# Editing a minibinder against a pentatricopeptide repeat protein

The starting design is a 73-residue minibinder with three helices. Its target is a pentatricopeptide repeat-containing protein from Heracleum sosnowskyi, possibly a single domain of it.

Target sequence: MDTAFWNAVIVGCTQNGYYLDSLRTFNLMRRETQVSHDSITLVSVISACGNLELLLEGQRSHGLAVKTLVDADIRVQNALIAMYGKLGEVHSAHLVFNFCNNRNLCSWNCMISALSQNNDAKEALALFHSLDFEPNEITIATIISVCTQLGLAGFGKQIHGYDFRFQFHKIHL

Starting binder sequence: MSKEEKKKQKKELKPIMLRVLKGIIGKASKQYDDKTKKEAEKLAKKLKKNSSEKELEEVRKFIRKVNKKLEKK

Co-folded model of the target and the binder:
């Protein structure tokens, strides 16, 4: 069984919410001396750790990504940001975000969401103001949630209908 | 890897792969069309009857195909 075989099962487990099975399958994969994980493997494993709220397993997966140099892949970096957000480890999410090479919109969405999930709504809004990509549906949904936390429900309705970046100048932070 | 270790590995994979197929069959997921759910049902019945390397590979190929569909959409 090759890396592609193991990845199909690990990804399938994570996509269907069987997070423990994803981790169990990864452990079986690691018993194979001639099979190595890749970025696809660790994205699913890191996601499973975040959804299970397993801080130590998430930190081990992060360390493994660094040791094997798959942490250079933006997909792995974004998965780590999202995981640390779910784990309440905002400082660790920030560290990964700040050390990303070639951040994409997903990187920004993951970090904004991490801040929003952890009662840092003002910082999430400030980070959105710094966004230099065109927002997508995920960006919009996340910022509406941020605005609701800050008591800006009227502005959240307007953001849904307008370009978010140009409207934020009207909000007092 | 010994013959006994490979046999143990297949024993541990079978229930995991059956759970993935059950997750695809589960109607709570809007991610999957009826054609995909029907194929998952067929493969789950096959895998329950026989868990040879051939059946595991057939189920793995199906799971990979489904995973790719979800990544695109």
């Amino acid at each position: 069984m090759d890396t592609a075989f193991w990845n199909a099962v690990i990804v399938g487990c994570t996509q269907n919410g069987y997070y423990l099975d994803s981790l169990r399958t990864f452990n079986l994969m690691r018993r194979e001396t001639q099979v190595s994980h890749d970025s696809i493997t660790l994205v699913s494993v890191i996601s499973a750790c975040g959804n299970l709220e397993l801080l130590l397993e998430g930190q081990r997966s992060h360390g493994l990504a660094v040791k094997t140099l798959v942490d250079a892949d933006i997909r792995v970096q974004n998965a780590l940001i999202a995981m640390y957000g779910k784990l309440g480890e905002v400082h660790s999410a920030h560290l990964v975000f700040n050390f990303c090479n070639n951040r994409n919109l997903c990187s920004w969405n993951c970090m904004i969401s991490a801040l929003s999930q952890n009662n840092d709504a003002k910082e999430a809004l400030a980070l959105f103001h710094s966004l230099d990509f065109e927002p997508n549906e995920i960006t919009i949904a996340t910022i509406i949630s941020v605005c609701t936390q800050l008591g800006l429900a009227g502005f959240g309705k307007q953001i849904h209908g307008y370009d978010f970046r140009f409207q934020f100048h009207k909000i007092h932070l | 890897m010994s013959k006994e270790e490979k046999k143990k590995q297949k024993k541990e994979l079978k229930p995991i792969m059956l759970r993935v197929l059950k997750g695809i069959i589960g109607k709570a997921s809007k991610q999957y069309d009826d054609k995909t759910k029907k194929e998952a049902e067929k493969l789950a019945k096959k895998l329950k009857k026989n868990s040879s390397e051939k059946e595991l590979e057939e189920v793995r190929k199906f799971i990979r195909k489904v995973n790719k569909k979800l990544e695109k959409k």

All structures and binding changes described here are computational predictions, not laboratory observations.

The binder rests on a mostly helical surface through helices 1 and 3. In helix 1, L13 sits against target M1, F5, W6 and L28, M17 against target F5 and V9, and V20 against target G12 and C13. Binder I16 lies beside target D21, while binder E12 and R19 form salt bridges with target R31 and D21. In helix 3, R60, N67 and L70 follow a strip running from target F5 to Q15.

Each step edits the template, meaning the best design so far, and is judged against it.

## 1. L70V

Binder L70, near the end of helix 3, leans on target Q15. With L70V, the binder is predicted to hold the target more firmly, and this variant becomes the template.

V70 still rests on target Q15. A shorter hydrophobic side chain appears sufficient, though the unchanged contact does not explain the gain.

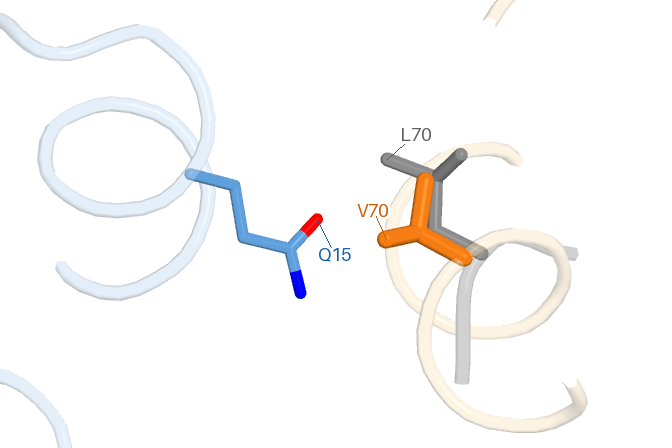
Binder L70V beside target Q15, with the old side chain gray, the new one orange and the target residue blue. These views use one predicted model apiece and draw its polar contacts as dashes; the text counts only contacts that most of the models share.

## 2. I24R

Binder I24, in helix 1, only grazes target N16. I24R leaves the design a far weaker predicted binder, so the template keeps isoleucine.

No reliable bound arrangement emerges. Arginine is long and charged, and it may not fit among the side chains surrounding this position.

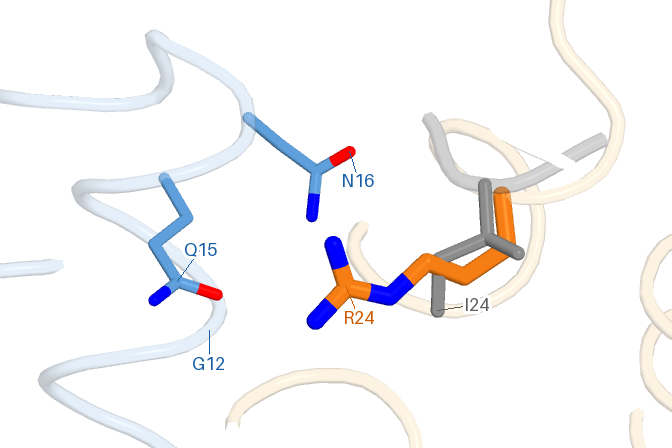
Binder I24R with target G12, Q15 and N16.

## 3. R19Y + I63N

Binder R19, in helix 1, lies against target D21 and forms a salt bridge with it, close to the like charge of target R24. Binder I63, in helix 3, brushes target A8 and G12. For this binder, R19Y + I63N is predicted to hinder binding severely, and neither edit is kept.

The variant cannot be placed on the target with confidence. Tyrosine gives up a charge pairing, and asparagine puts a polar amide where a hydrophobic group stood. Either could be responsible.

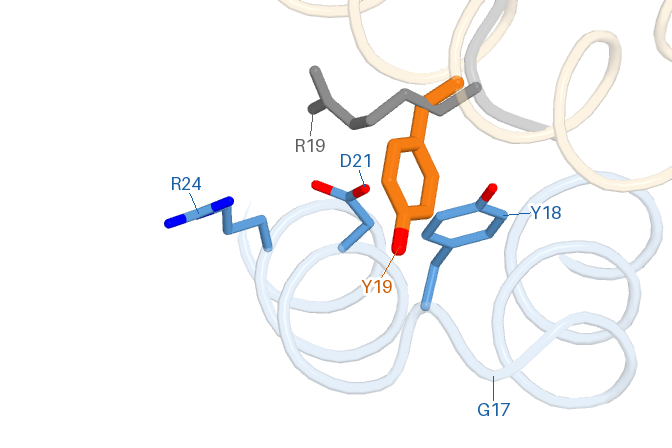
Binder R19Y, overlaid on the earlier pose, with target G17, Y18, D21 and R24.

## 4. Q9L + E12K

In binder helix 1, Q9 touches target W6 and hydrogen-bonds to target E32, while E12 touches target L28 and pairs with target R31. With Q9L + E12K, the modelled grip on the target is firmer, and both edits join the template.

L9 nestles against target M1, W6 and L28. K12 stays on target L28 but makes its salt bridge with target E32. Binder M1 shifts from target E32 to T33, and binder L13 loses target L28. Leucine plausibly suits this hydrophobic patch while lysine takes over the acidic partner that glutamine leaves, but their contributions cannot be separated.

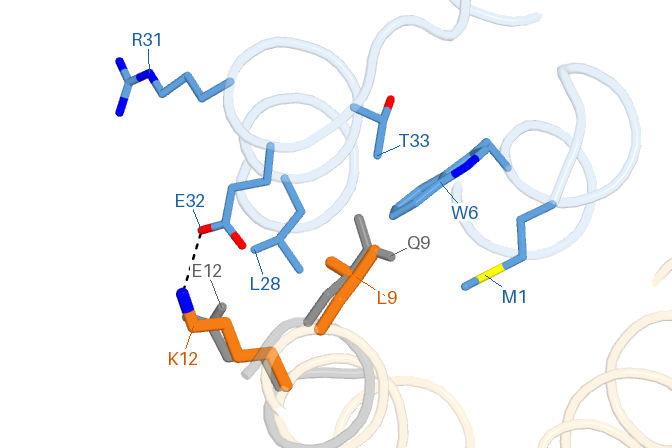
Binder Q9L + E12K with target M1, W6, L28, R31, E32 and T33.

## 5. I24R

Arginine is now tried on the updated template, where binder I24 still skims target N16. I24R leaves the binder much weaker in the prediction and is dropped.

Again there is no dependable pose. The edits earlier in helix 1 apparently do nothing to accommodate it.

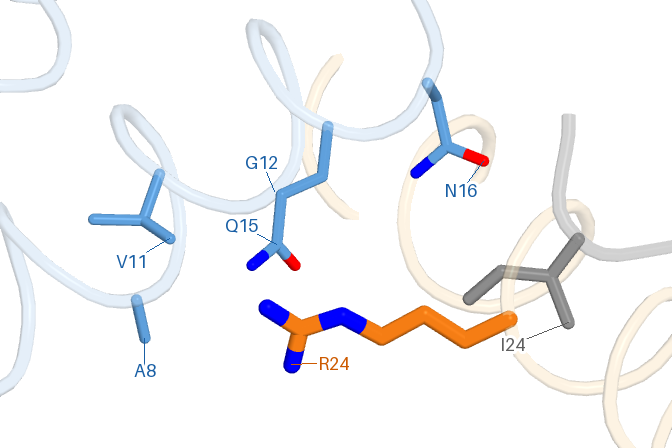
Binder I24R with target A8, V11, G12, Q15 and N16.

## 6. N67M

Binder N67, in helix 3, hydrogen-bonds to the backbone of target A8 and touches target V11. For this binder, N67M hinders computed binding, so asparagine stays.

M67 spreads over target V11, G12 and Q15, but the hydrogen bond disappears and binder V70 loses target Q15. Broader contact probably fails to repay the loss of a well-placed polar bond.

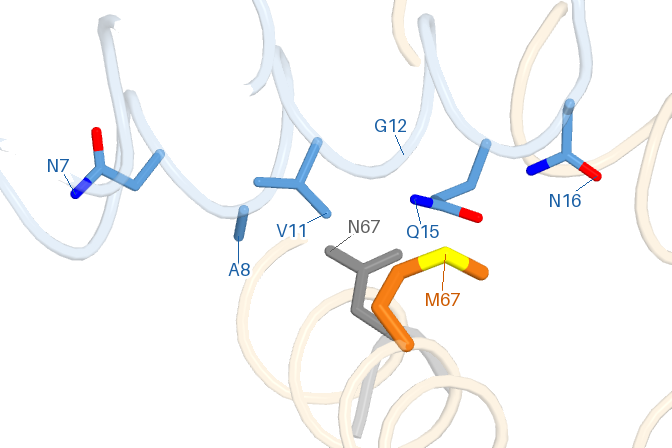
Binder N67M with target N7, A8, V11, G12, Q15 and N16.

## 7. I63A

Binder I63 makes only glancing contact with target A8 and G12. With I63A, the binder is expected to hold the target far less firmly, and the template is unchanged.

The complex has no trustworthy pose, and such light contacts hardly explain so large a loss. Isoleucine may support the packing of the binder's own helices, a role that alanine, or the asparagine of step 3, would fill poorly.

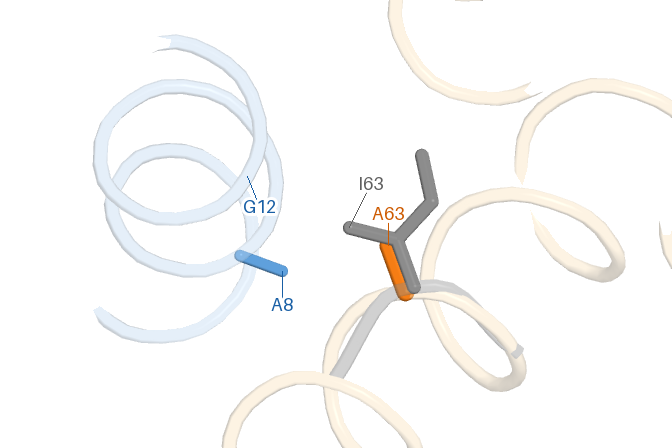
Binder I63A with target A8 and G12.

## 8. L9F + I63V

Binder L9 sits among target M1, W6 and L28, and binder I63 just reaches target A8 and G12. L9F + I63V leaves a far weaker binder by prediction, and both edits are discarded.

The binding arrangement is too uncertain to read contacts from. The rigid ring may crowd the patch at position 9, position 63 may miss even a single carbon, or both.

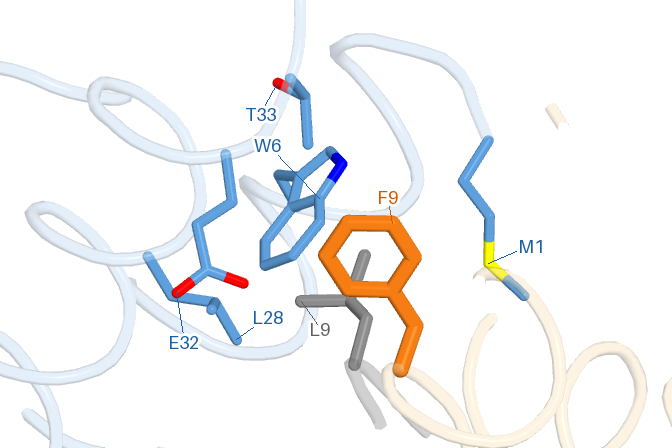
Binder L9F with target M1, W6, L28, E32 and T33.

## 9. L9Y + V70A

Binder L9 covers the same hydrophobic patch, while binder V70 meets target Q15. For this binder, L9Y + V70A greatly hinders predicted binding, so the template stands.

Y9 contacts target T33 instead of M1, W6 and L28. A70 scarcely reaches target Q15, and binder I16 loses target D21. Tyrosine seems too bulky for its patch and alanine too short for its partner, although neither is tested alone.

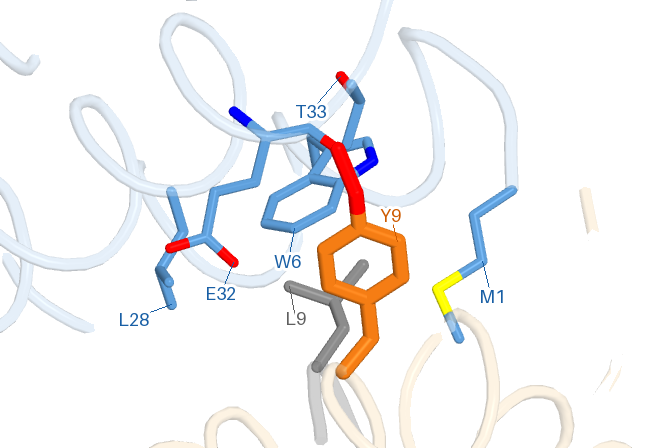
Binder L9Y with target M1, W6, L28, E32 and T33.

## 10. L9V

This edit shortens binder L9, which touches target M1, W6 and L28. With L9V, the binder is modelled as holding the target about as firmly, and the template retains leucine.

V9 keeps target W6 and L28 and trades target M1 for T33, while binder L13 regains target L28. The patch appears to accept either compact aliphatic side chain, perhaps because a neighbour can take up the slack.

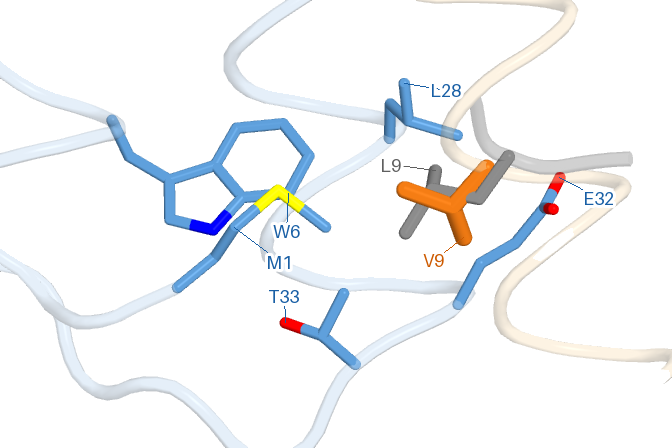
Binder L9V with target M1, W6, L28, E32 and T33.

## 11. E57R

Binder E57, in helix 3, lightly touches target F5. E57R leaves the design a weaker predicted binder and is not kept.

R57 finds no lasting partner on the target, and binder I16 loses target D21. Reversing the charge might unsettle a binder already rich in lysine, but the local contacts offer no clear explanation.

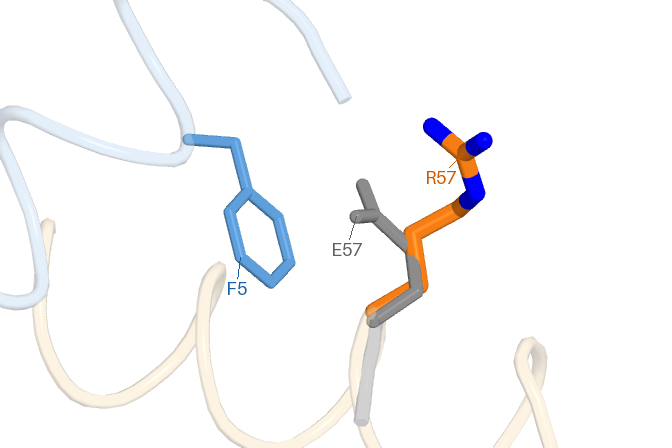
Binder E57R with target F5.

## 12. I24R + Y32G + K35A

Binder I24 grazes target N16, and Y32, in a binder loop, hydrogen-bonds to that same residue. K35, in binder helix 2, has no persistent target contact. For this binder, I24R + Y32G + K35A is predicted to help binding, and all three edits enter the template.

Binder R24 hydrogen-bonds to target Q15 and lies against target N16, while G32 and A35 make no stable contact. The backbone of binder N67 gains a hydrogen bond to target Q15. Binder R19 loses its close packing with target D21 but keeps the salt bridge.

Since I24R alone is strongly disfavored in steps 2 and 5, its surroundings seem decisive. Removing the tyrosine may open room for arginine near target N16, although no variant isolates Y32G or K35A.

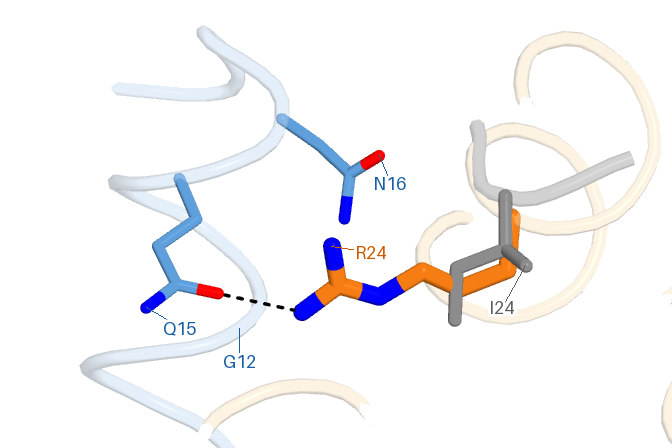
Binder I24R with target G12, Q15 and N16.

## 13. K12W

Binder K12 lies along target L28 and E32, forming a salt bridge with the latter. With K12W, the predicted hold on the target is far looser, so lysine stays.

W12 keeps only target L28. Binder R19 is no longer close to the like charge of target R24, but any relief is insufficient. The likely cost is the lost pairing with target E32, which a neutral ring cannot replace.

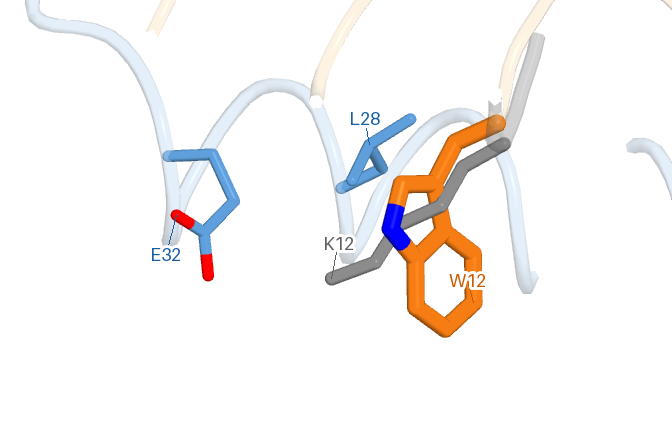
Binder K12W with target L28 and E32.

## 14. V20Q

Binder V20, in helix 1, sits over target G12 and C13. V20Q leaves a much weaker binder in the model and is set aside.

Q20 keeps those contacts and adds a backbone hydrogen bond to target N16. Elsewhere, binder L9 gains target E32 and binder L13 swaps target M1 for F5, while binder K12 loses its packing with target E32 and binder R24 its hydrogen bond to target Q15. Glycine lets helices approach closely, so a longer polar side chain opposite it probably nudges the whole helix out of place.

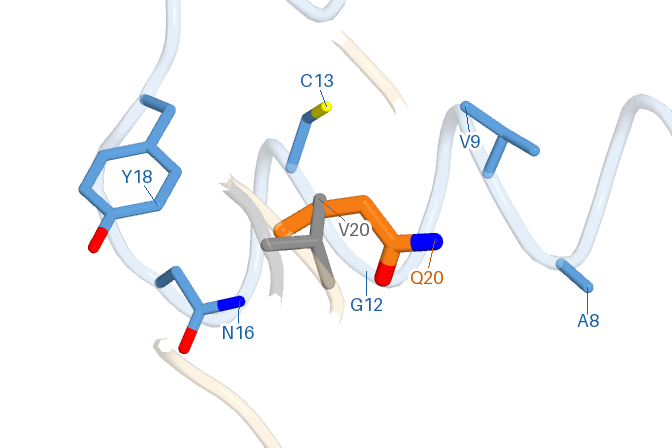
Binder V20Q with target A8, V9, G12, C13, N16 and Y18.

## 15. N67H + V70S

Binder N67 hydrogen-bonds to target A8 and Q15 and rests against target V11 and Q15. Binder V70 also touches target Q15. For this binder, N67H + V70S is computed to hinder binding badly, and neither edit is kept.

Neither new residue stays in contact with the target. Binder R24 loses target N16, though binder L13 gains target F5. The end of helix 3 seems to let go, perhaps because histidine cannot match asparagine's geometry and serine offers little packing surface.

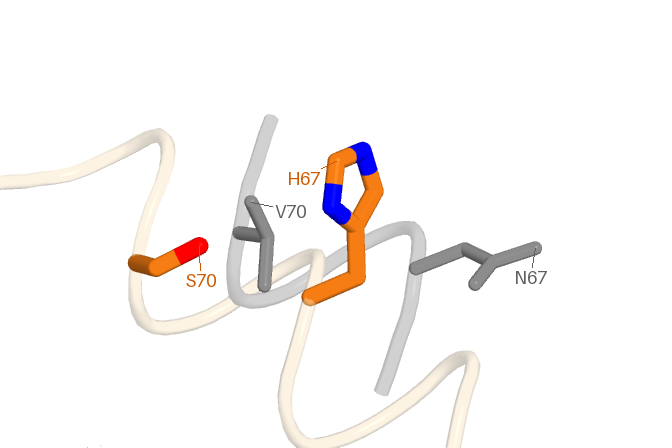
Binder N67H + V70S, with the old binder overlaid on the new pose and no target residue drawn.

## 16. M1P + R19M

Binder M1, at the start of the chain, touches target T33. Binder R19 pairs with target D21, near target R24. With M1P + R19M, the binder is predicted to hold the target far less firmly, so the template is unchanged.

No convincing pose results. As in step 3, losing the positive charge opposite target D21 is a plausible cause, but in both cases a second edit clouds the reading.

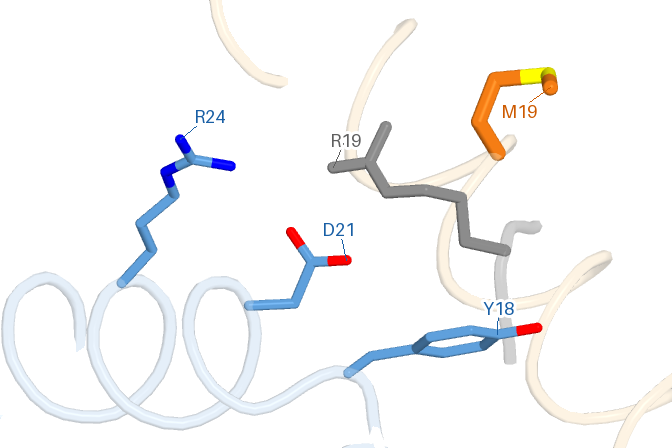
Binder R19M, overlaid on the earlier pose, with target Y18, D21 and R24.

## 17. L56T + R60E

In binder helix 3, L56 touches target F5, and R60 touches target F5 and A8. L56T + R60E leaves a roughly equal predicted binder, and the edits are not adopted.

Both new residues keep those contacts. Binder L13 gains target F5, and binder R64 gains target A4 and A8. That charge reversal is tolerated suggests position 60 contributes mainly through the carbon stem that arginine and glutamate share, though the added contacts could mask a cost.

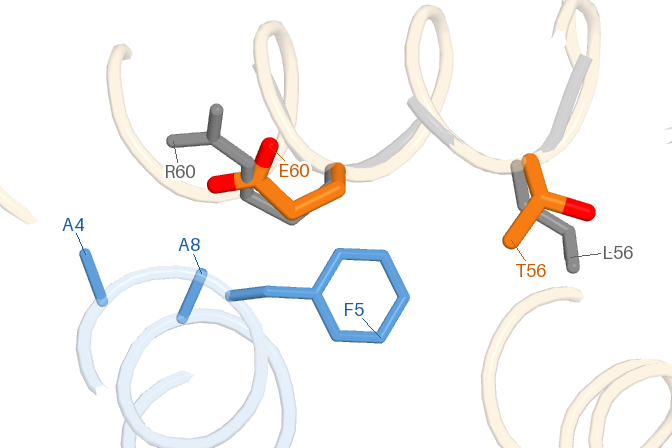
Binder L56T + R60E with target A4, F5 and A8.

## 18. R19K + G23Q + R24M

In binder helix 1, R19 pairs with target D21, G23 skims target N16 and Y18, and R24 hydrogen-bonds to target Q15 while touching target N16. For this binder, R19K + G23Q + R24M sharply hinders modelled binding, and the edits are dropped.

K19 keeps the salt bridge and lies against target Y18 and D21. Q23 touches target N16 and Y18, hydrogen-bonding to the latter. Binder K27 gains a hydrogen bond to target N16, and binder L13 reaches target F5. However, M24 only brushes target N16, the hydrogen bonds from binder positions 24 and 67 to target Q15 vanish, and binder K12 loses its packing with target E32. The losses at target Q15 may outweigh the gains, but no single edit can be blamed.

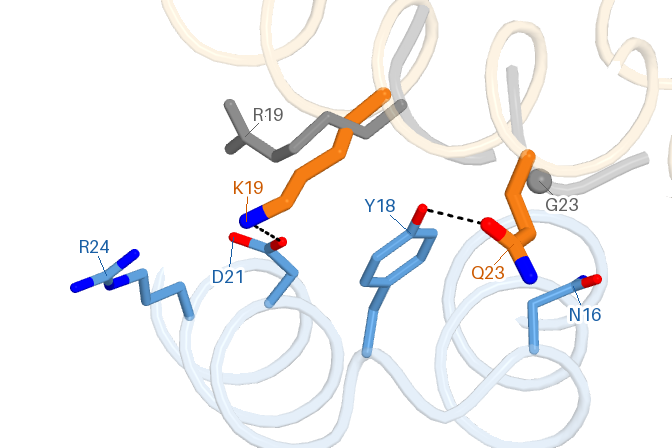
Binder R19K + G23Q with target N16, Y18, D21 and R24.

## The resulting design

The best design is the template from step 12, carrying Q9L + E12K + I24R + Y32G + K35A + L70V. It is predicted to bind far better than the starting design, and its interface is modelled with confidence.

Final binder sequence: MSKEEKKKLKKKLKPIMLRVLKGRIGKASKQGDDATKKEAEKLAKKLKKNSSEKELEEVRKFIRKVNKKVEKK

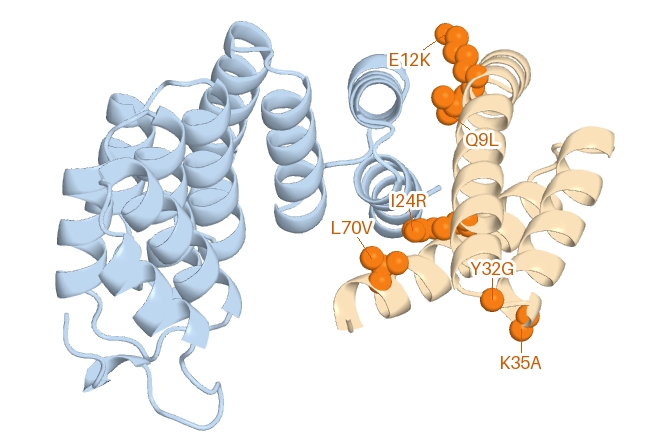
The whole final complex, with the target pale blue, the binder pale orange and side chains that differ from the start as orange spheres.

## What this target wants from a binder

Along binder helix 1, the predictions favor leucine or valine at position 9 against target W6 and L28, and compact valine at 20 over target G12 and C13. Binder L13 and M17, never edited here, complete this hydrophobic face. Positive side chains are favored at binder positions 12 and 19, opposite target E32 and D21. Arginine at 24 can hydrogen-bond to target Q15, but is favored only in the company of Y32G + K35A.

Along binder helix 3, they favor isoleucine at 63, asparagine at 67 for its bond to the backbone of target A8, and valine at 70 against target Q15. Binder positions 56 and 60 appear more forgiving.

The predictions argue against tryptophan at binder position 12, glutamine at 20, arginine at 57, alanine at 63 and methionine at 67. Less certainly, because those edits come in combinations, they disfavor aromatic rings at 9, neutral residues at 19 and very small side chains at 70. Above all, they favor keeping the bonds to target A8, Q15, D21 and E32 over adding contacts at their expense.